# A minibinder against an HxlR family regulator

How can a small helical protein cover a surface where leucines, valines and a tryptophan lie among serines, threonines and exposed backbone? It must bury the greasy groups without stranding the polar ones. This is the problem posed by a site on a DNA-binding HxlR family transcriptional regulator from Sphingomonas. All structures and outcomes here are computed by a model, not measured in an assay.

Target sequence: MSEAAAIDPAISADDPLEPLEGRWVLRILICLNAGAHRFADLRSAIPRVSANILTDRLRTLECAGLVERRYLPAPYASHVYALTEVATSLKTTLDGLASWRASQSKMSIPSRRPGKEQSR

Starting binder sequence: HSSSSSSEEEDEEIERAINALIDIGLALNLLFRRARSSSSSESSQRKLRRLFREFAESLDEIARKNSRRLSRKAFRRLRRFRRLVRSA

Predicted structure:
């Protein structure tokens, strides 16, 4: 009796964590792990996030001490969001997760066919 | 003794952040378990296990820094999560 059905709906091509409530939190953390971002830059880097959702999630992360708002003086004269010192413990994990995800996506490949030698 | 009504909103936000981090940790555990049962490469299994354990350590640190502001429900979820980490 074998029930080896391919049941892997949780591993989607887009994001294996897509069904989870924390998916926006994860994406924000990954972006800020690469560097501080303005609000508009985060929106551009996270497709499909609405301004309301991004505002709410950033506030949540600020309250938990994972994200802080900084003011950049001229020439930017604008606020950016950055990971805090508390979030430093996540940095290595976020780096590793991003690298692992990239290696999984890249696996799919057109195999390289060996050249066939032709004596003509 | 001390009471601060303005911090109730902060407590709710901190709770939501911790719950979101726990969700990420549970997803990492699920990916790790699937890699073990589907005979993924040993290299992939070891990497997922390391990421899961490193994330768990970070989550514990963040939870400790916020421990006085977390609900019993959040502590119960954290305790269950820690048990999964120890068994990995």
């Amino acid at each position: 009796m074998s029930e080896a059905a391919a049941i892997d709906p949780a591993i989607s091509a887009d994001d294996p964590l897509e069904p989870l409530e924390g998916r926006w939190v994860l994406r924000i953390l990954i972006c800020l792990n690469a560097g501080a971002h303005r609000f508009a830059d985060l929106r551009s880097a996270i497709p499909r996030v609405s301004a309301n959702i991004l505002t709410d999630r950033l506030r949540t992360l600020e309250c938990a001490g994972l994200v802080e708002r900084r003011y950049l003086p001229a020439p930017y004269a604008s606020h950016v969001y950055a990971l805090t010192e508390v979030a430093t413990s996540l940095k290595t994990t976020l780096d590793g997760l991003a690298s692992w995800r990239a290696s999984q996506s890249k696996m799919s490949i057109p195999s390289r066919r060996p050249g066939k030698e032709q004596s003509r | 003794h001390s009471s601060s009504s303005s911090s109730e909103e902060e407590d709710e936000e901190i709770e939501r952040a911790i719950n979101a981090l726990i969700d990420i940790g549970l997803a990492l555990n699920l990916l790790f378990r699937r890699a073990r049962s589907s005979s993924s490469s040993e290299s992939s299994q070891r990497k997922l296990r390391r990421l899961f354990r490193e994330f768990a350590e970070s989550l514990d640190e963040i939870a400790r820094k916020n421990s006085r502001r977390l609900s019993r429900k959040a502590f119960r979820r954290l305790r269950r999560f820690r048990r999964l980490v120890r068994s990995a």

Every change is made in the binder, and each trial is compared with the parent sequence, the best design up to that point.

## The tryptophan patch and the binder's two contact helices

Trial 1. What does Lys47Gln + Leu51Ile, in helix 2, do?

Prediction: The variant is a far better predicted binder and becomes the parent sequence. Gln47 stays against target Trp100 but gives up lysine's hydrogen bond to Ser99. Ile51 keeps target Gly96 while leaving Leu97 and Trp100. The binder shifts, bringing its Leu21 and Ile24 onto target Leu90 and Leu29. This nonpolar seating may explain the gain, which cannot be assigned to either change alone.

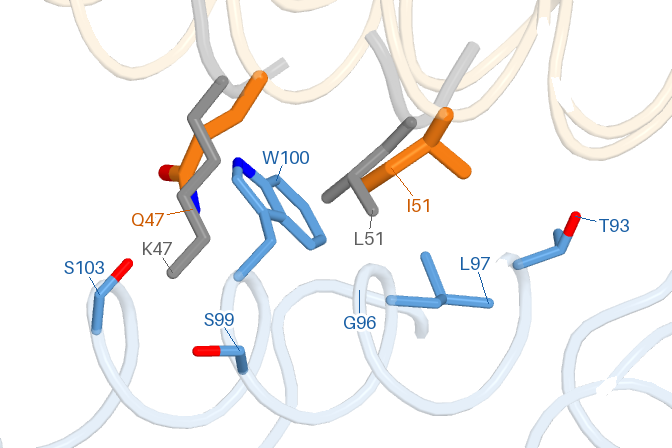
Lys47Gln + Leu51Ile near target Gly96 and Trp100, with old side chains gray, new ones orange and target residues blue. Each close-up shows one of several predicted models, with close polar atoms joined by dashes; the text counts only contacts that most of the models share.

Trial 2. How does Ala27Gln + Ser87Ala fare?

Prediction: It gives a better predicted binder, and both changes are kept. In helix 1, position 27 trades target Leu26 for Gly22, in a loop whose backbone may suit glutamine's longer, polar side chain. Binder position 87, in helix 3, has no lasting target contact before or after.

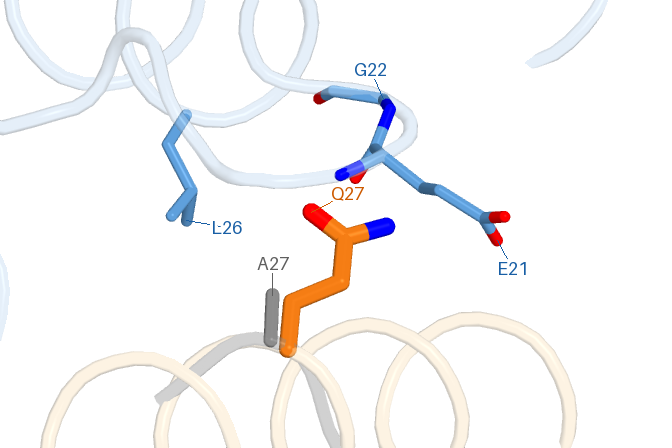
Ala27Gln beside target Glu21, Gly22 and Leu26.

Trial 3. What follows from Ala20Leu + Leu28Phe + Leu48Phe?

Prediction: Predicted binding is about the same, so the parent sequence stays. In helix 1, Leu20 only grazes the target, as alanine does, while Phe28 adds target Leu26 to its Leu97 contact. In helix 2, Phe48 remains against target Trp100. The extra bulk seems to fit without adding much.

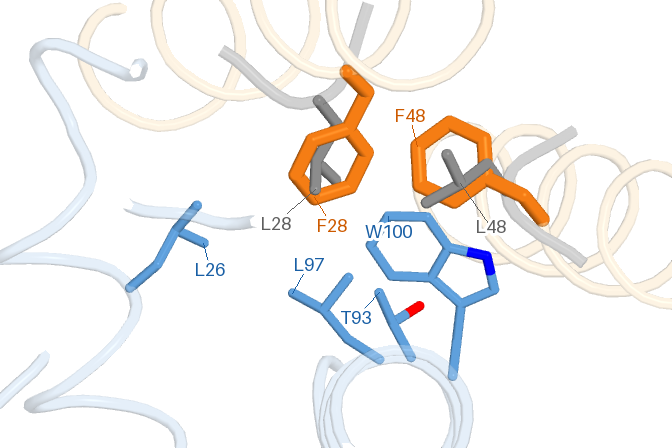
Leu28Phe + Leu48Phe with target Leu26, Leu97 and Trp100.

Trial 4. What is the effect of Arg16Val + Ile62Lys?

Prediction: A far poorer predicted binder results. Val16, in helix 1, touches target Ala64 but cannot make arginine's hydrogen bond to the Cys63 backbone. Lys62, in helix 2, loses isoleucine's contact with target Val86 and merely brushes Ser89. Either loss could be responsible.

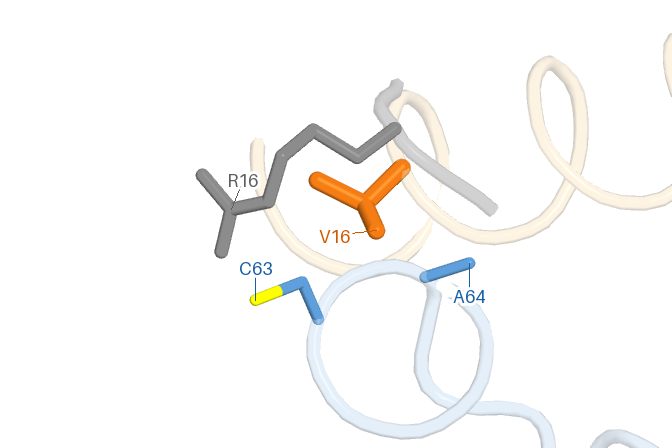
Arg16Val beside target Cys63 and Ala64.

Trial 5. How does the design respond to Leu21Tyr + Leu31Trp + Gln47Thr?

Prediction: It becomes a far poorer predicted binder and cannot be placed reliably on the target. In the parent sequence, Leu21 meets target Leu66 and Leu90, Leu31 meets target Leu20 and Trp100, and Gln47 also meets Trp100. Large rings may crowd helix 1, but there are no trustworthy new contacts to check.

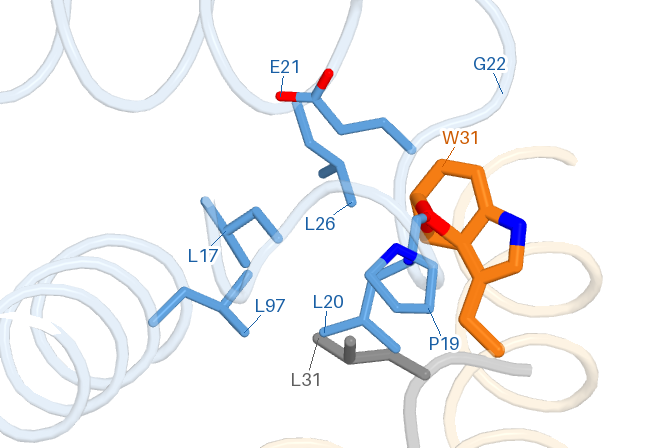
Leu31Trp near target Leu17, Leu20 and Leu97.

## Helix 2 along the target's Ser89 to Trp100 stretch

Trial 6. What happens with Ser43Ala + Phe55Ala + Asp60Ser, all in helix 2?

Prediction: This is a better predicted binder, and all three changes carry forward. Ala55 loses phenylalanine's contact with target Leu90 but still touches Thr93 and hydrogen-bonds to it through the backbone. Binder Arg16, Ala17 and Ala20 gain contacts with target Ala64, Val86 and Leu66, so removing the ring may let helix 1 settle closer. Positions 43 and 60 make no steady target contact.

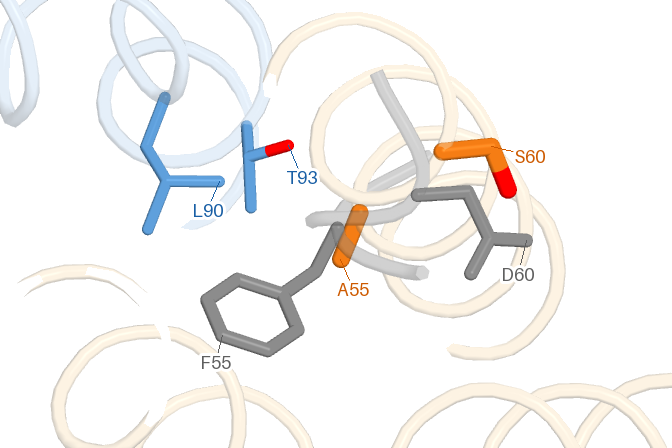
Phe55Ala + Asp60Ser, shown with target Leu90 and Thr93.

Trial 7. Where does Gln47Lys + Ser58Thr leave the design?

Prediction: The pair makes a far poorer predicted binder. Lys47 keeps target Trp100 and regains a hydrogen bond to Ser99. Thr58 rests against target Ser89 and Leu90 but lacks serine's bond to the Ser89 backbone. Binder Ile24 and Gln27 leave target Leu26 and Gly22, suggesting that local gains come at the expense of helix 1.

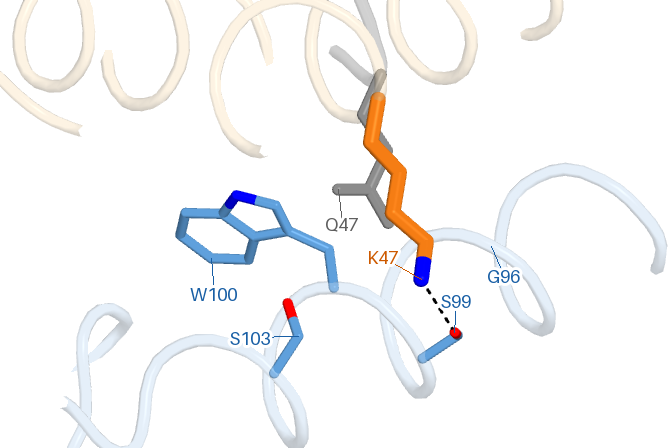
Gln47Lys near target Ser99, Trp100 and Ser103.

Trial 8. What comes of Ile24Met + Ala55Gly?

Prediction: The result is a far poorer predicted binder. Met24 holds target Leu26 and Leu29 but loses Leu90. Gly55 retains the backbone bond to target Thr93 yet has no side chain to lay against it. Both changes thin the packing, and glycine may also destabilize helix 2.

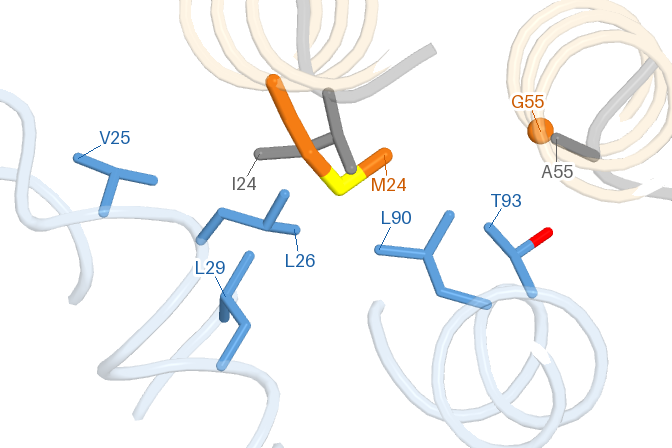
Ile24Met + Ala55Gly with target Leu26, Leu29, Leu90 and Thr93.

Trial 9. How does Leu30Met + Ala55Gln compare with the parent sequence?

Prediction: It is a far poorer predicted binder. Met30, in helix 1, firms up a faint contact with target Leu20. Gln55 hydrogen-bonds to target Thr93 without alanine's close fit, and binder Ile51 loses target Trp100. Glutamine may be too large here, though its effect is not isolated.

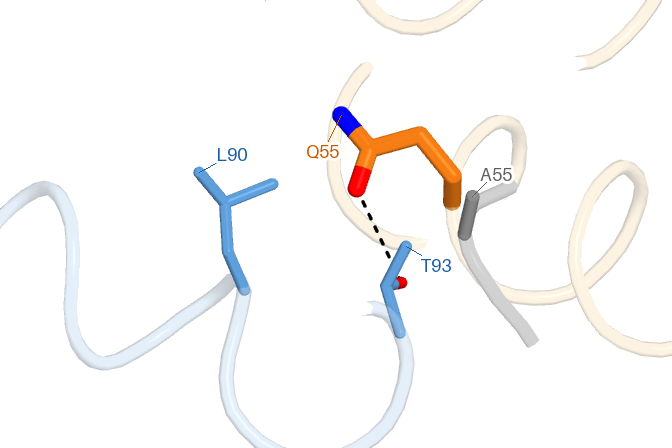
Ala55Gln beside target Leu90 and Thr93.

## The rim near target Pro19 and the middle of the interface

Trial 10. What does Arg34His + Ile51Met do?

Prediction: It yields a far poorer predicted binder. His34, in helix 1, loses arginine's contact with target Pro19. Met51 leaves target Trp100 and only skims Gly96. The binder moves, breaking the hydrogen bonds from its Arg16 and Ala17 to the target backbone. Flexible methionine may hold the arrangement less well than branched isoleucine.

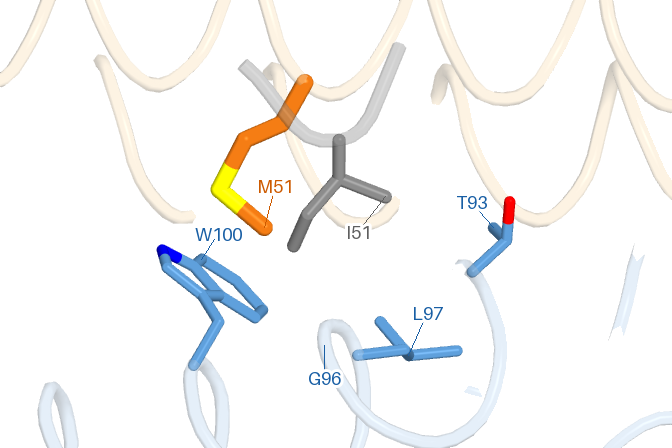
Ile51Met near target Gly96, Leu97 and Trp100.

Trial 11. How does Arg34His + Phe52Leu fare?

Prediction: A better predicted binder emerges and becomes the parent sequence. Here His34 keeps the contact with target Pro19. Position 52 has no lasting target contact either way, but binder Leu59 now reaches target Leu90, perhaps through an adjustment of helix 2. Since histidine is tolerated, Ile51Met is the likelier cause in trial 10.

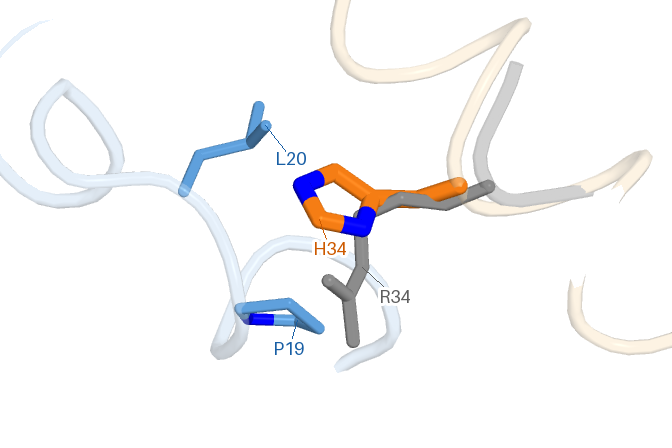
Arg34His beside target Pro19 and Leu20.

Trial 12. What follows from Glu13Tyr + Ile51Gln + Ile62Thr?

Prediction: Together they make a far poorer predicted binder. Each gains a hydrogen bond to the target: Tyr13 to the Gly65 backbone, Gln51 through its own backbone to Thr93, and Thr62 to Ser89. However, the isoleucines' contacts with target Trp100 and Val86 disappear. Polar groups must shed water to pair, so the new bonds may not repay the lost nonpolar burial.

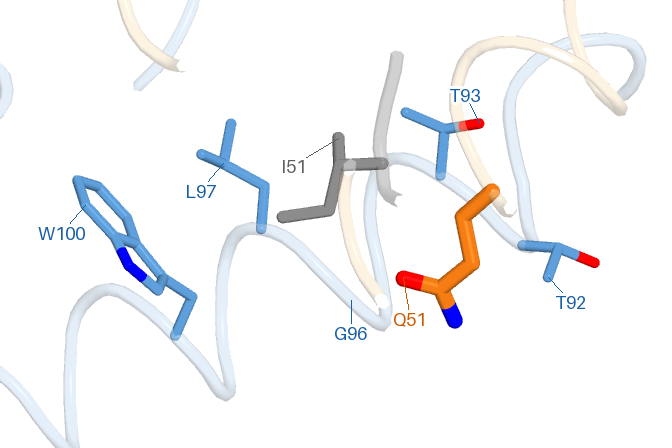
Ile51Gln near target Thr93, Gly96 and Trp100.

Trial 13. What is the effect of Ile24Val + Leu48Ala?

Prediction: The variant is a far poorer predicted binder. Val24 retains target Leu29 and Leu90 but falls short of Leu26, and Ala48 scarcely reaches target Trp100. Both shorter side chains probably leave gaps, which new Trp100 contacts from binder Phe32 and Ala35 do not offset.

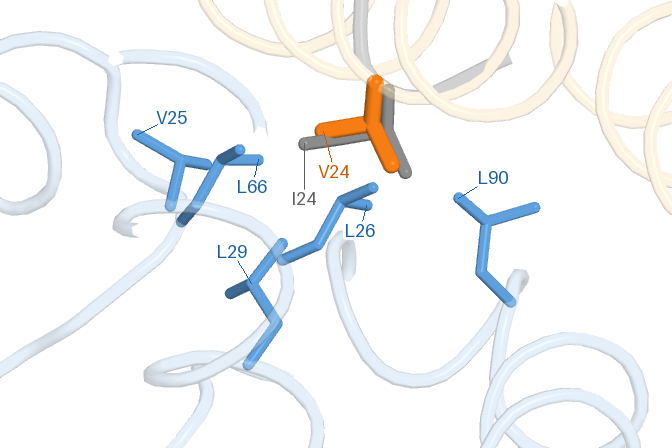
Ile24Val near target Leu26, Leu29 and Leu90, with the old binder overlaid on the new pose.

Trial 14. What happens with His1Asn + Ser58Thr?

Prediction: This is a comparable predicted binder, and the parent sequence stays. Position 1 is in a loop with no steady target contact. Thr58 again swaps the bond to the target's Ser89 backbone for packing against Ser89 and Leu90. That exchange looks neutral, pointing to Gln47Lys in trial 7, although the parent sequence differs.

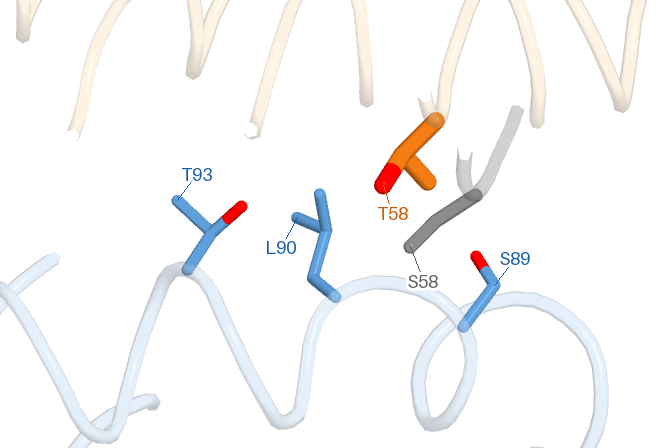
Ser58Thr beside target Ser89, Leu90 and Thr93.

Trial 15. How does the design respond to Glu54His + Ala55Val?

Prediction: It turns into a far poorer predicted binder. In helix 2, His54 keeps target Thr92 but loses Thr93. Val55 lacks the backbone bond to Thr93 and only grazes the target. Binder Ile24 also leaves target Leu90, so valine's branch may prop the surfaces apart.

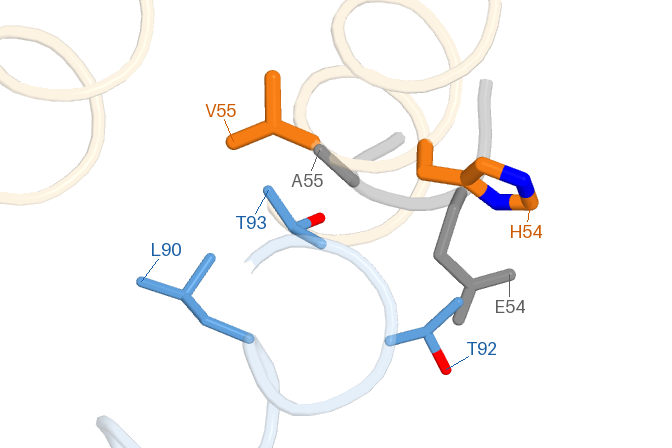
Glu54His + Ala55Val with target Leu90, Thr92 and Thr93.

Trial 16. What comes of His34Met + Glu54Gly?

Prediction: Predicted binding hardly moves, and neither change is kept. Met34 adds target Leu20 to the Pro19 contact, while Gly54 gives up most of glutamate's contact with target Thr92 and Thr93. The effects may cancel, or position 54 may matter little, which would implicate Ala55Val in trial 15.

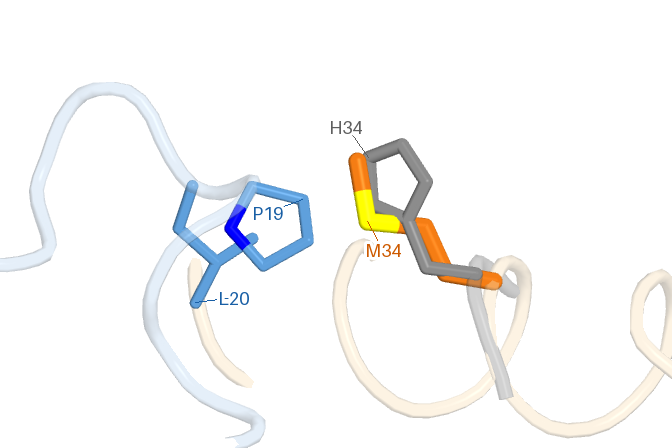
His34Met beside target Pro19 and Leu20.

## Helix 1 across the target's leucines

Trial 17. What does Ala17Val + Ile24Tyr + Leu48Thr do?

Prediction: It produces a far poorer predicted binder, with no dependable placement on the target. In the parent sequence, Ala17 lies against target Gly65 and Val86, Ile24 among target leucines, and Leu48 against target Trp100. Crowding at the first two sites or polarity at the third is plausible, but unconfirmed.

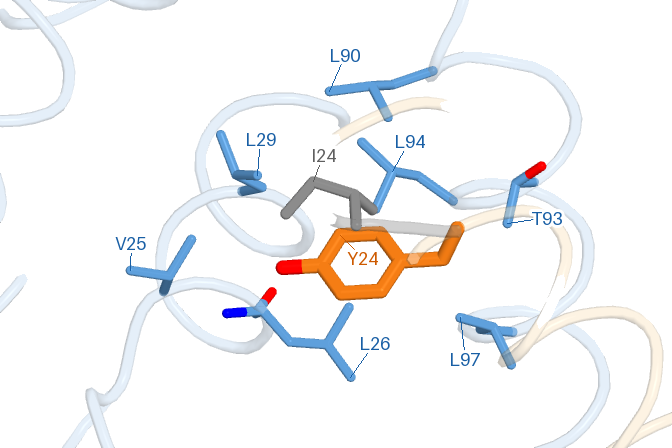
Ile24Tyr near target Leu26, Leu29 and Leu90.

Trial 18. Where does Glu13His + Leu30Val + Leu31Arg leave the design?

Prediction: The outcome is a poorer predicted binder. Positions 13 and 30 lose only faint contacts. Arg31 abandons target Leu17, Leu20 and Trp100 and just brushes Gly22. This seems the main cost, since a charged side chain is ill suited to that nonpolar cluster.

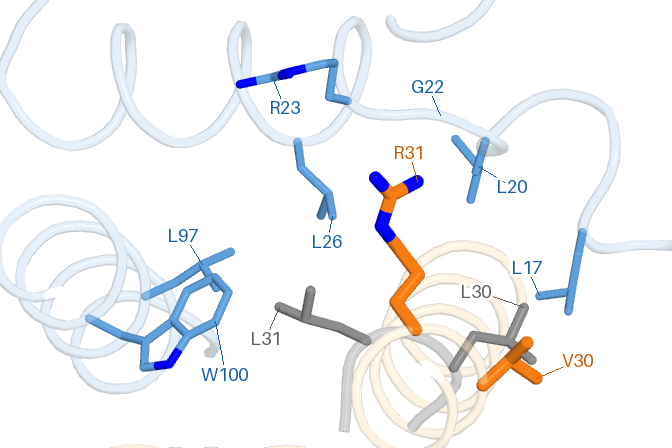
Leu30Val + Leu31Arg with target Leu17, Leu20, Gly22 and Trp100.

Trial 19. How does Ala17Leu + Leu21Met + Ser44Ala fare?

Prediction: These changes give a far poorer predicted binder. Leu17 touches target Leu66 and Val86 but loses alanine's backbone-to-backbone bond with Ala64. Met21 keeps target Leu90 while dropping Leu66, Val86 and Ala87. Ala44, in helix 2, lacks the hydroxyl for serine's bonds to target Trp100 and Gln104. Any of these losses could contribute.

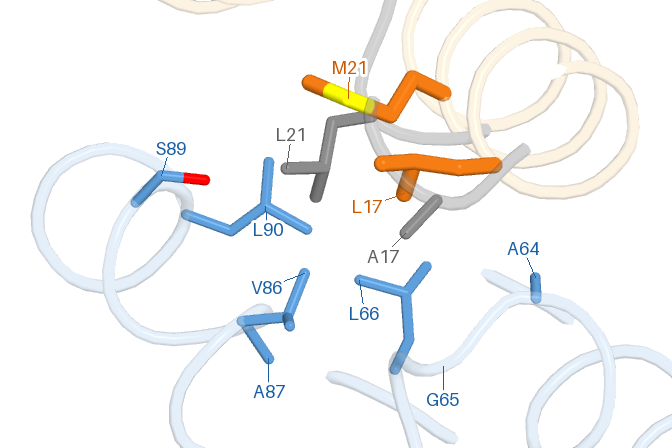
Ala17Leu + Leu21Met near target Ala64, Leu66, Val86 and Leu90.

## The whole interface

The best design comes from trial 11. It carries Ala27Gln + Arg34His + Ser43Ala + Lys47Gln + Leu51Ile + Phe52Leu + Phe55Ala + Asp60Ser + Ser87Ala and is a far better predicted binder than the start, with a confidently modelled interface.

Final binder sequence: HSSSSSSEEEDEEIERAINALIDIGLQLNLLFRHARSSSSSEASQRQLRRILREAAESLSEIARKNSRRLSRKAFRRLRRFRRLVRAA

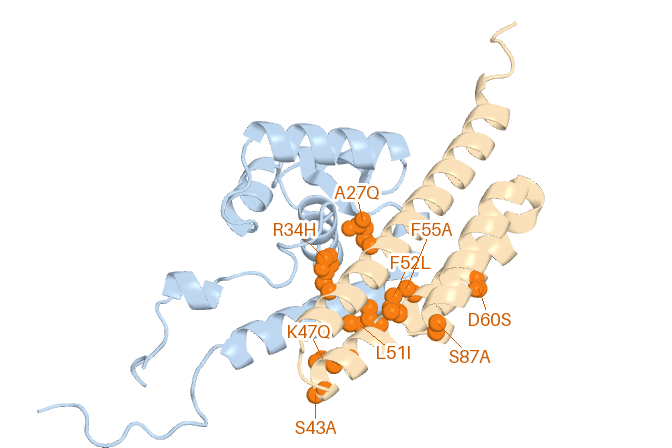
The final complex, with the target pale blue, the binder pale orange and side chains that differ from the start as orange spheres.

What does this target want from a binder? Because the changes come in groups, preferences at single positions are inferences. The predictions favor a core of branched nonpolar side chains: binder Leu21 and Ile24 around target Leu90, Leu28 on target Leu97, Ile62 on target Val86, and Leu31, Leu48 and Ile51 around target Trp100. They favor alanine at binder positions 17 and 55, where the backbone comes close enough to hydrogen-bond to the target.

Around that core, they favor polar partners: binder Arg16 and Gln27 for the target backbone at Cys63 and Gly22, and binder Ser44 and Gln47 for target Trp100, Gln104 and Ser103. Binder positions 20, 34 and 58 appear more permissive, and 28 and 48 seem to accept phenylalanine.

The predictions argue against large rings at binder positions 21, 24 and 31, shortened or polar replacements in the core, lysine at 47, and either glycine or extra bulk at 55. An added hydrogen bond is not expected to help if it costs the close nonpolar fit.